Biochemist: The target is a DUF1877 family protein from Dermacoccus: MALQIDYFAAASDDEAAALVNLETGVRSIPFDDESDAPAVEYDVVPSQVVDPGLALGYLNELLTGVPVEEFVTNGWPALVATSDDEQKFVLQVDPGFVALMSTREGPFDDLAAQWAAVEAPEDADEWDADPRELGEFLAQFVALALTAGDEGKHVYCWLWP

The starting minibinder is: SVEEFLEMVLRRIESMGPSPMADMVMNALVKIANNPNLSDEEKIATILILLIIYIRRRERRRQ

Predicted structure:
């Protein structure tokens, strides 16, 4: 079963949590028509491979030297919400990682290649992400992080495992 | 219980074979289970999420 992962910016945990029960992810449709509540279209960075713990943890380790274990225990688990059916989750992405990403500039080709190559030992071939796809993710995520910082927002992850 | 769930998850990861990633993930899971700032519900959900992420990474080649 493939992961569905949507990264997005929101001003608060409450705003982010309100999205947890969406059936089709964050990228599609505002609901809650009680009040013309905004058809707020989020700038979504979607992925099926870049999870907010291990994948971002390896990237963070590549950039900072902080071990992945520390990343997933210190910045994880900002669990913000669990859906009513208990199958979907909203997490806050580590704020330190978001701040780091907001300062990055392209081009991302070399970083993406390094990230694609980083795995557990002998398991580098199990992290089978296309460097070009990772580069596209990086460009989008950096833009998201920059905008979130400019607007005083946090970055969250909607996750359907 | 968190302890029972953690033990089951650790055994599942061990059954998938040794690796430095497995060791790191298991250590992280233990730290999550012992984090005093998390409720039991938060611990269980977080442990489940990290397990699923680990499984997906180990199984990616088979898809």
């Amino acid at each position: 079963m493939a992961l569905q992962i949507d990264y997005f910016a929101a001003a608060s945990d409450d705003e982010a949590a309100a999205l947890v029960n969406l059936e089709t992810g964050v990228r599609s449709i505002p609901f809650d028509d009680e009040s013309d509540a905004p058809a707020v279209e989020y700038d979504v960075v979607p992925s099926q491979v870049v999870d907010p713990g291990l994948a971002l943890g390896y990237l963070n380790e590549l950039l900072t030297g902080v071990p992945v274990e520390e990343f997933v225990t210190n910045g994880w688990p900002a669990l913000v919400a669990t859906s009513d059916d208990e199958q979907k989750f909203v997490l806050q992405v580590d704020p330190g990682f978001v701040a780091l990403m907001s300062t990055r500039e392209g081009p991302f080709d070399d970083l993406a290649a390094q990230w694609a190559a980083v795995e557990a030992p002998e398991d580098a071939d199990e992290w089978d992400a296309d460097p070009r796809e990772l580069g596209e993710f990086l460009a989008q995520f950096v833009a998201l992080a920059l905008t979130a910082g400019d607007e005083g927002k946090h970055v969250y992850c909607w996750l359907w495992p | 219980s968190v302890e029972e769930f953690l033990e089951m998850v650790l055994r599942r990861i061990e059954s998938m074979g040794p690796s430095p990633m497995a060791d790191m993930v298991m250590n992280a899971l233990v730290k999550i289970a012992n984090n005093p700032n998390l409720s039991d519900e938060e611990k269980i959900a977080t442990i489940l999420i990290l397990l699923i992420i680990y499984i997906r990474r180990r199984e990616r080649r088979r898809q």

Structural biologist: Every structure and outcome here is computed, not measured.

Biochemist: Would the Arg57Phe mutant outcompete the starting design?

Structural biologist: No, it is predicted to lose. Arg57, on binder helix 3, forms salt bridges with the target's Asp51 and Glu119 and lies against its Leu54, Tyr58 and Trp127. Phenylalanine keeps only Leu54 and Trp127, so the missing polar interactions probably matter.

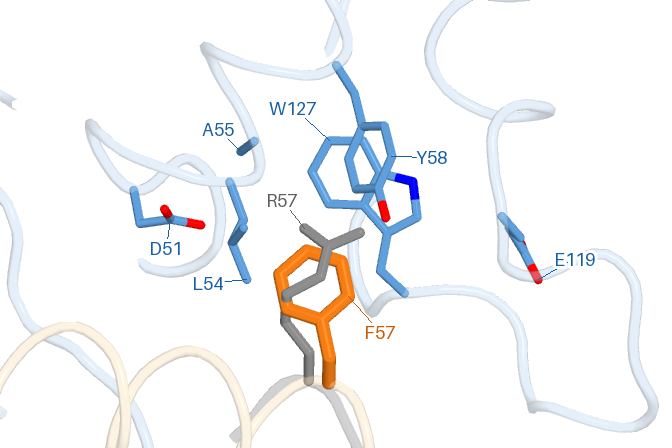
Arg57Phe, with the old side chain gray, the new one orange, and target residues including Asp51 and Glu119 blue. Dashes in these pictures mark polar contacts in a single prediction; the text goes by what most predictions agree on, which may be fewer bonds.

Biochemist: Are Pro20Tyr, Ile32Val, Arg57Tyr and Arg60Val together bad news?

Structural biologist: Yes, predicted binding suffers badly. Tyr20 reaches target Ala120, and Val32, like isoleucine, only grazes target Val72. Tyr57 trades the salt bridges for a hydrogen bond to target Asp51, while Val60 lets go of target Val49 and Asp128. No single edit can be blamed.

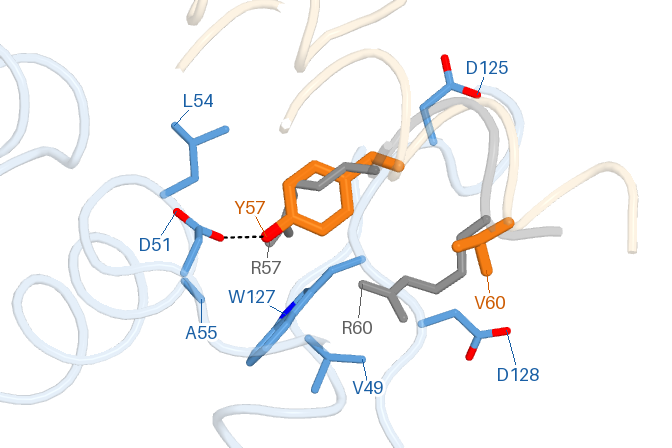
Arg57Tyr and Arg60Val, with target Val49, Asp51 and Asp128.

Biochemist: Can you tell me whether Arg57Tyr alone damages the interface?

Structural biologist: Binding is expected to hold about level, so Arg57 stays. Here tyrosine hydrogen-bonds to the target's Glu119 and Ala55 backbone, so its hydroxyl may supply what phenylalanine lacks. The previous loss therefore probably involves the accompanying edits.

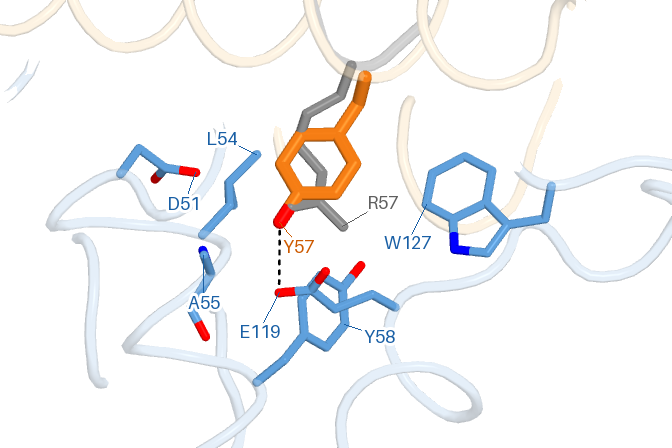
Arg57Tyr, with target Ala55, Glu119 and Trp127.

Biochemist: Would Ala28Thr tighten or loosen the grip?

Structural biologist: Loosen it, the prediction says. Ala28, on binder helix 2, skims target Glu69, Val72 and Thr73. Threonine sits more firmly against the latter two, so the contacts don't explain the loss.

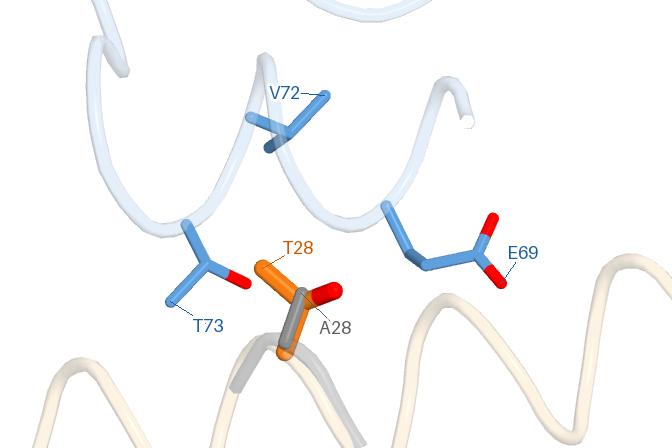
Ala28Thr, with target Glu69, Val72 and Thr73.

Biochemist: How is binding affected by Ile49Thr?

Structural biologist: Very negatively, as modelled. Ile49, on binder helix 3, nestles against target Trp76, Phe89 and Leu91. Threonine retains only Leu91, and new contacts elsewhere don't compensate. It is probably too small and polar for this greasy patch.

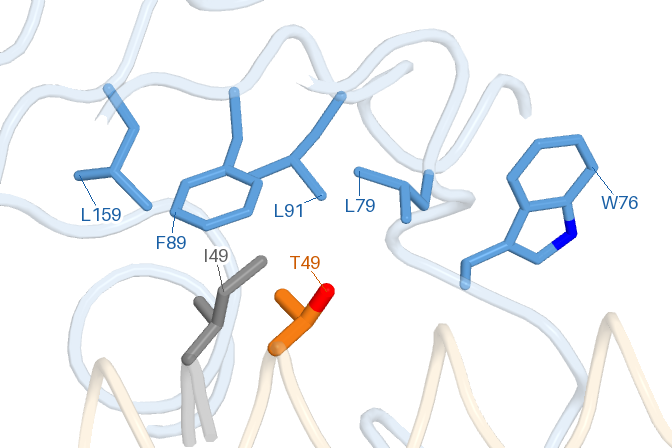
Ile49Thr, with target Trp76, Phe89 and Leu91.

Biochemist: If we make Met24Leu, Asn27Trp, Ala28Val and Lys31Tyr, do we lose affinity?

Structural biologist: Yes, predicted affinity falls sharply. All these new helix 2 side chains touch the target, but Tyr31 gives up the salt bridge to target Glu69 for a hydrogen bond to the Thr73 backbone. Binder Val25, Ile53 and Arg57 also come away from target Leu54. The edits' individual effects can't be separated.

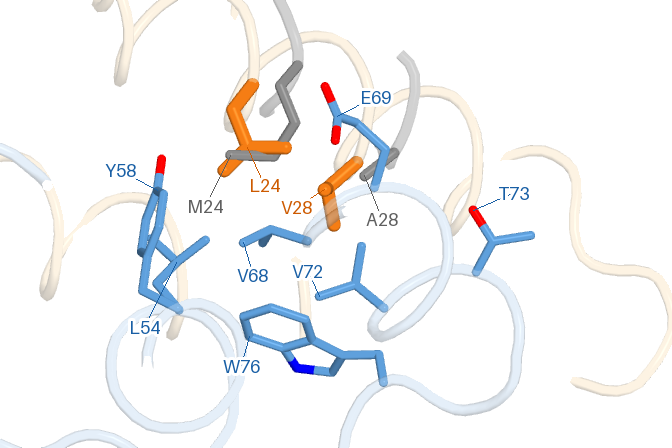
Met24Leu and Ala28Val, with target Leu54, Val68 and Val72.

Biochemist: Would the Met21Phe mutant outcompete the running best?

Structural biologist: No, it is predicted to lose heavily. Met21, on binder helix 2, brushes target Leu54 and Tyr58, whereas phenylalanine presses on Tyr58, Glu119 and Glu126. Covering those carboxylates with a nonpolar ring may cost more than the packing earns.

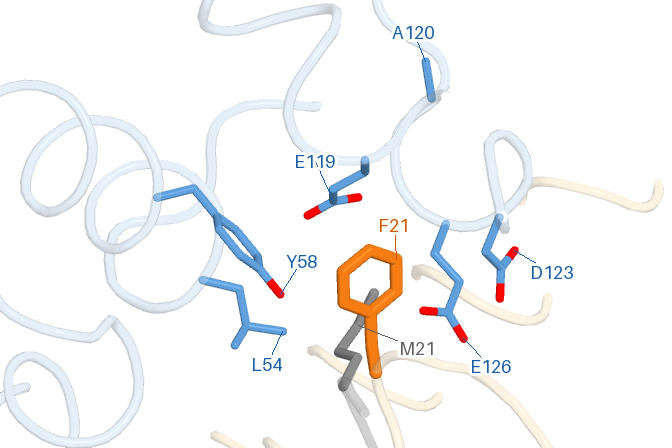
Met21Phe, with target Tyr58, Glu119 and Glu126.

Biochemist: Frankly, is combining Pro20Ala, Leu50Lys, Tyr54Trp and Arg57Ser bad news?

Structural biologist: Yes, computed binding suffers greatly. The mutant can't be placed reliably, so its contacts are unknown. It removes Arg57's charge and puts a lysine where binder Leu50 meets target Leu54; either might contribute.

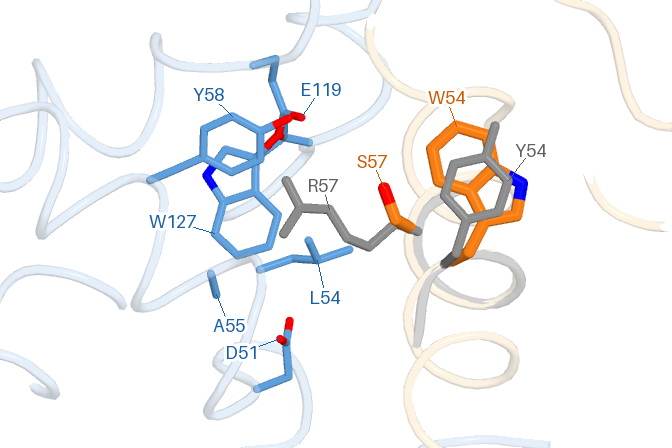
Arg57Ser and Tyr54Trp, laid onto the earlier design's pose, with target Asp51, Leu54 and Glu119.

Biochemist: Could you say whether Ile49Ser damages the interface?

Structural biologist: Yes, binding is expected to suffer severely. The binder shifts, and serine hydrogen-bonds to the backbone of target Pro77 and Leu79 instead of covering the hydrophobic patch. As with threonine, the loss suggests this position needs nonpolar bulk.

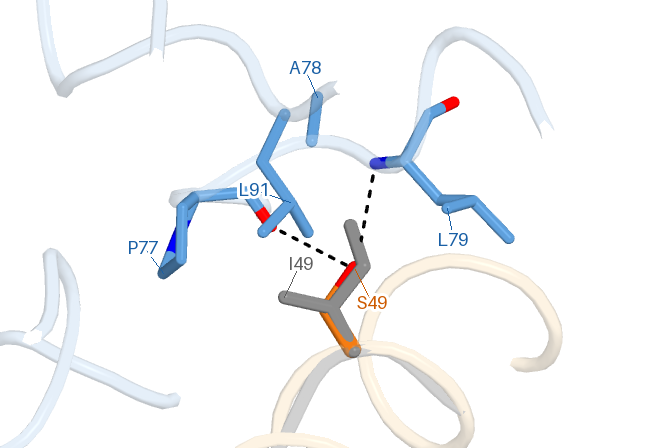
Ile49Ser, with the old binder laid onto the new pose, beside target Pro77, Leu79 and Leu91.

Biochemist: Would Thr46Leu tighten or loosen the grip?

Structural biologist: Neither, by the prediction, so Thr46 stays. This helix 3 threonine rests on target Trp76, while leucine only skims target Pro77, Leu79 and Leu91. Binder Ile49 also loses Leu91, apparently at little net cost.

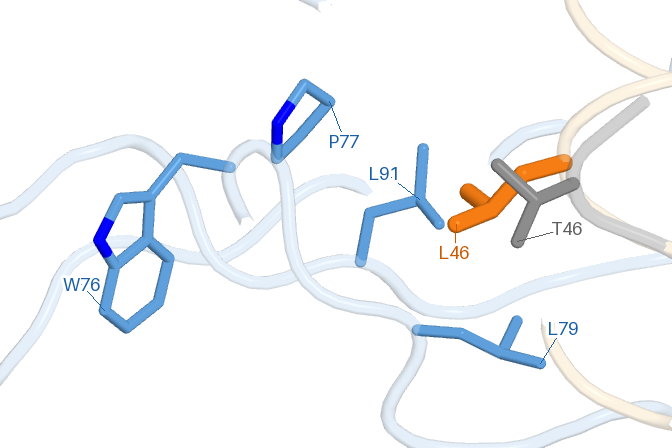
Thr46Leu, with target Trp76, Pro77, Leu79 and Leu91.

Biochemist: How does Leu50Val affect binding?

Structural biologist: Negatively, as computed. On binder helix 3, valine meets target Trp76 instead of Leu54, and binder Ile53 loses Leu54 too. Leucine's longer reach probably helps cover that residue.

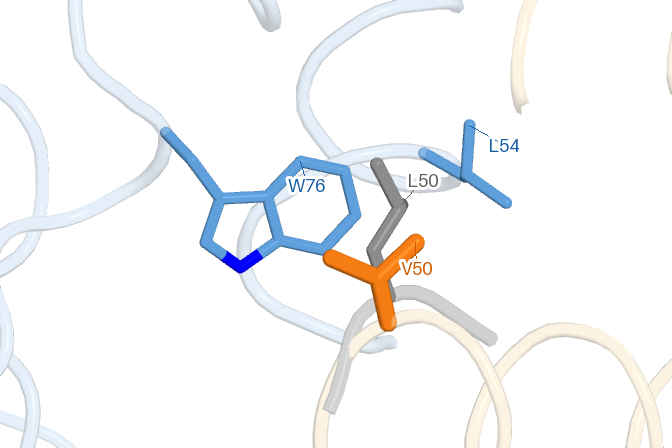
Leu50Val, with target Leu54 and Trp76.

Biochemist: If we make Met21Glu, do we lose affinity?

Structural biologist: No, we gain predicted affinity, and this becomes the running best. Methionine's glancing contacts give way to a hydrogen bond with target Tyr58. A polar partner for that hydroxyl seems to suit the site better than methionine or phenylalanine.

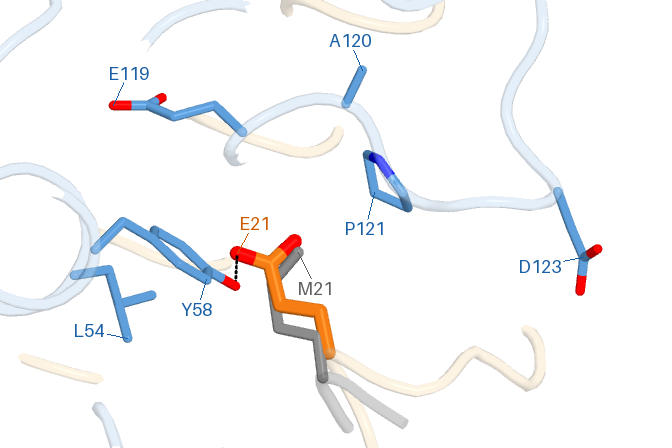
Met21Glu, with target Leu54 and Tyr58.

Biochemist: Would adding Arg60Lys beat the running best?

Structural biologist: No, that mutant is predicted to lose. Both side chains reach from binder helix 3 to target Val49, and both are positive, so the contacts leave this unexplained.

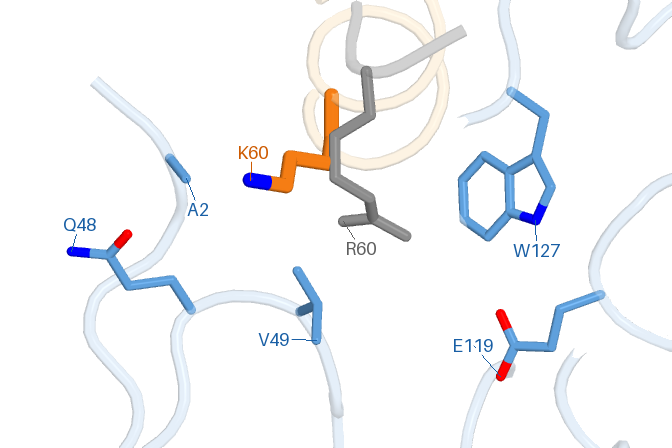
Arg60Lys, with target Val49 and Trp127.

Biochemist: Is Met24His bad news for binding?

Structural biologist: Yes, modelled binding drops steeply. Met24, on binder helix 2, lies across target Leu54, Val68 and Glu69. Histidine keeps Val68 and hydrogen-bonds to Glu69 but leaves Leu54. A polar ring may fit poorly on this largely nonpolar surface.

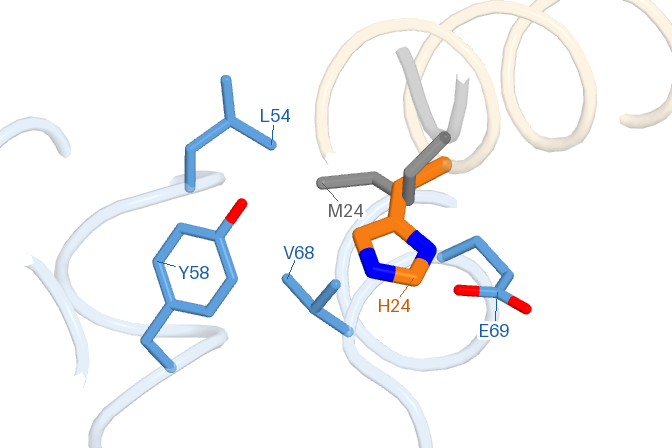
Met24His, with target Leu54, Val68 and Glu69.

Biochemist: Can you tell me whether Ala28Leu, Leu48Met, Arg56Ser and Arg57Met together damage the interface?

Structural biologist: Yes, predicted binding suffers badly, and no dependable bound arrangement emerges. The edits remove Arg56, which holds target Met1 and Leu3, and the salt-bridging Arg57, while altering lightly contacting positions 28 and 48. Which matters most is unclear.

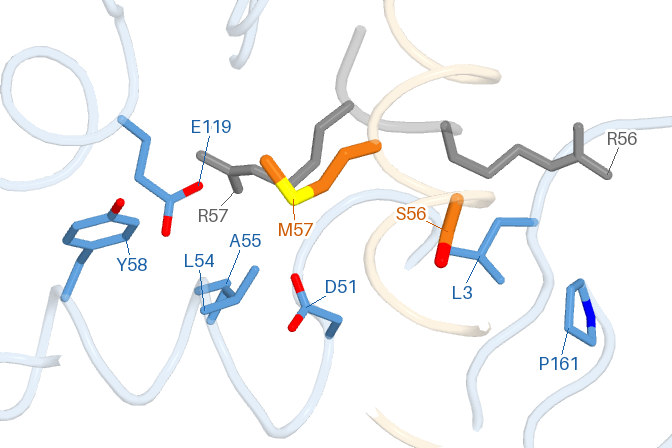
Arg57Met and Arg56Ser, with target Leu3, Asp51 and Glu119.

Biochemist: Would Met8Glu, Met24Leu, Asn27Arg and Arg58Tyr tighten or loosen the grip?

Structural biologist: Tighten it, the prediction says, so all four join Met21Glu in the running best. Arg27 forms a salt bridge with target Glu69, which asparagine hardly reaches, while Leu24 keeps only target Val68. Binder positions 8 and 58 make no lasting contact before or after. Elsewhere, binder Ile32 and Asn35 engage target Thr73, while binder Ile49 and Leu50 leave target Trp76. The salt bridge may help, but no mutant isolates it.

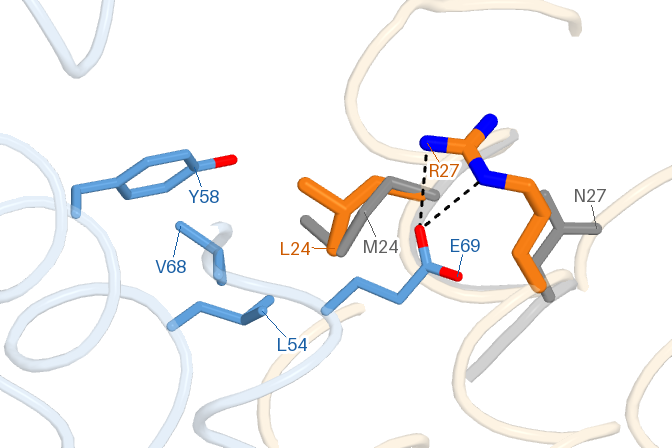
Met24Leu and Asn27Arg, with target Val68 and Glu69.

Biochemist: How is binding affected by Val25Asn?

Structural biologist: Very negatively, as predicted. Val25, on binder helix 2, sits against target Leu54, and with asparagine the binder has no trustworthy placement. An amide probably suits that hydrophobic contact poorly.

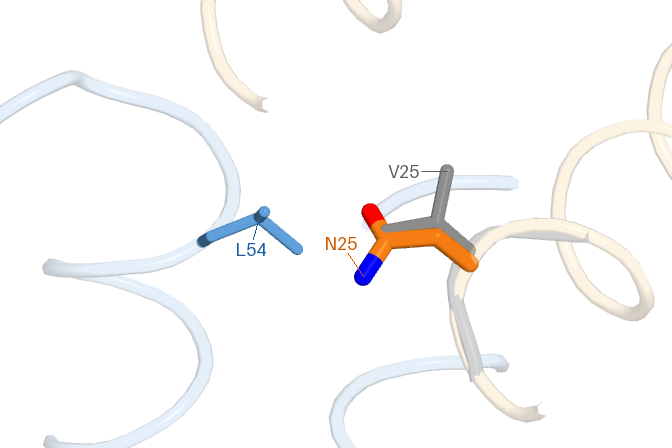
Val25Asn, laid onto the earlier design's pose, with target Leu54.

Biochemist: If we make Thr46Gln, do we lose affinity?

Structural biologist: No, computed affinity rises, and the edit is kept. In the running best, Thr46 merely grazes target Val72. Glutamine lies against target Gly75 and hydrogen-bonds to the Pro77 backbone. It probably combines reach that threonine lacks with a polar tip that leucine lacks.

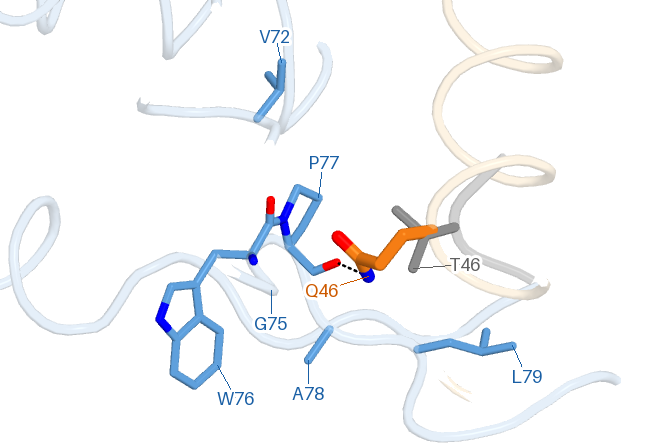
Thr46Gln, with target Val72, Gly75 and Pro77.

Biochemist: Which design is best overall?

Structural biologist: This one, predicted to bind far better than the start. It carries Met8Glu, Met21Glu, Met24Leu, Asn27Arg, Thr46Gln and Arg58Tyr: SVEEFLEEVLRRIESMGPSPEADLVMRALVKIANNPNLSDEEKIAQILILLIIYIRRYERRRQ

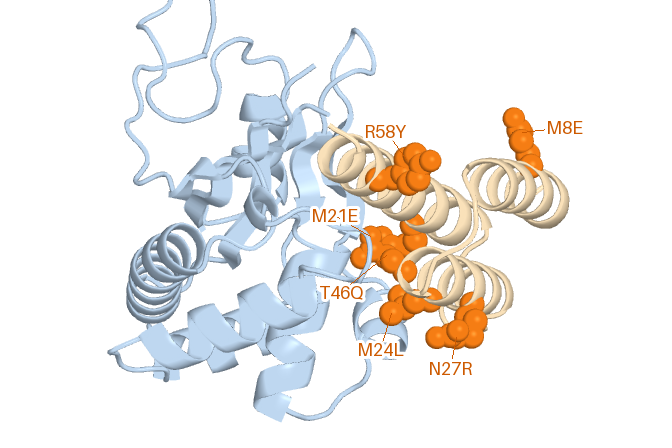
The final complex, with the target pale blue, the binder pale orange, and side chains that differ from the start as orange spheres.

Biochemist: So what does this target want from a binder?

Structural biologist: The predictions favor a hydrophobic center built from binder helices 2 and 3. Val25, Leu50 and Ile53 cover target Leu54, Ile49 covers target Phe89 and Leu91, and a nonpolar residue at binder position 24 meets target Val68.

Around that center, they favor polar side chains with specific partners: Glu21 for target Tyr58, Gln46 for the target's Pro77 backbone, and Arg57 for target Asp51 and Glu119, though a hydrogen-bonding tyrosine does about as well there. Arginine is preferred to lysine at binder position 60. Binder Arg27 and Lys31 pair with target Glu69, but neither is tested alone.

They disfavor small polar residues at binder positions 25 and 49, histidine at 24, phenylalanine at 21 or 57, threonine at 28, and shortening Leu50 to valine. Extra contact alone is no guarantee: the predictions favor a new hydrogen bond when the hydrophobic center stays intact.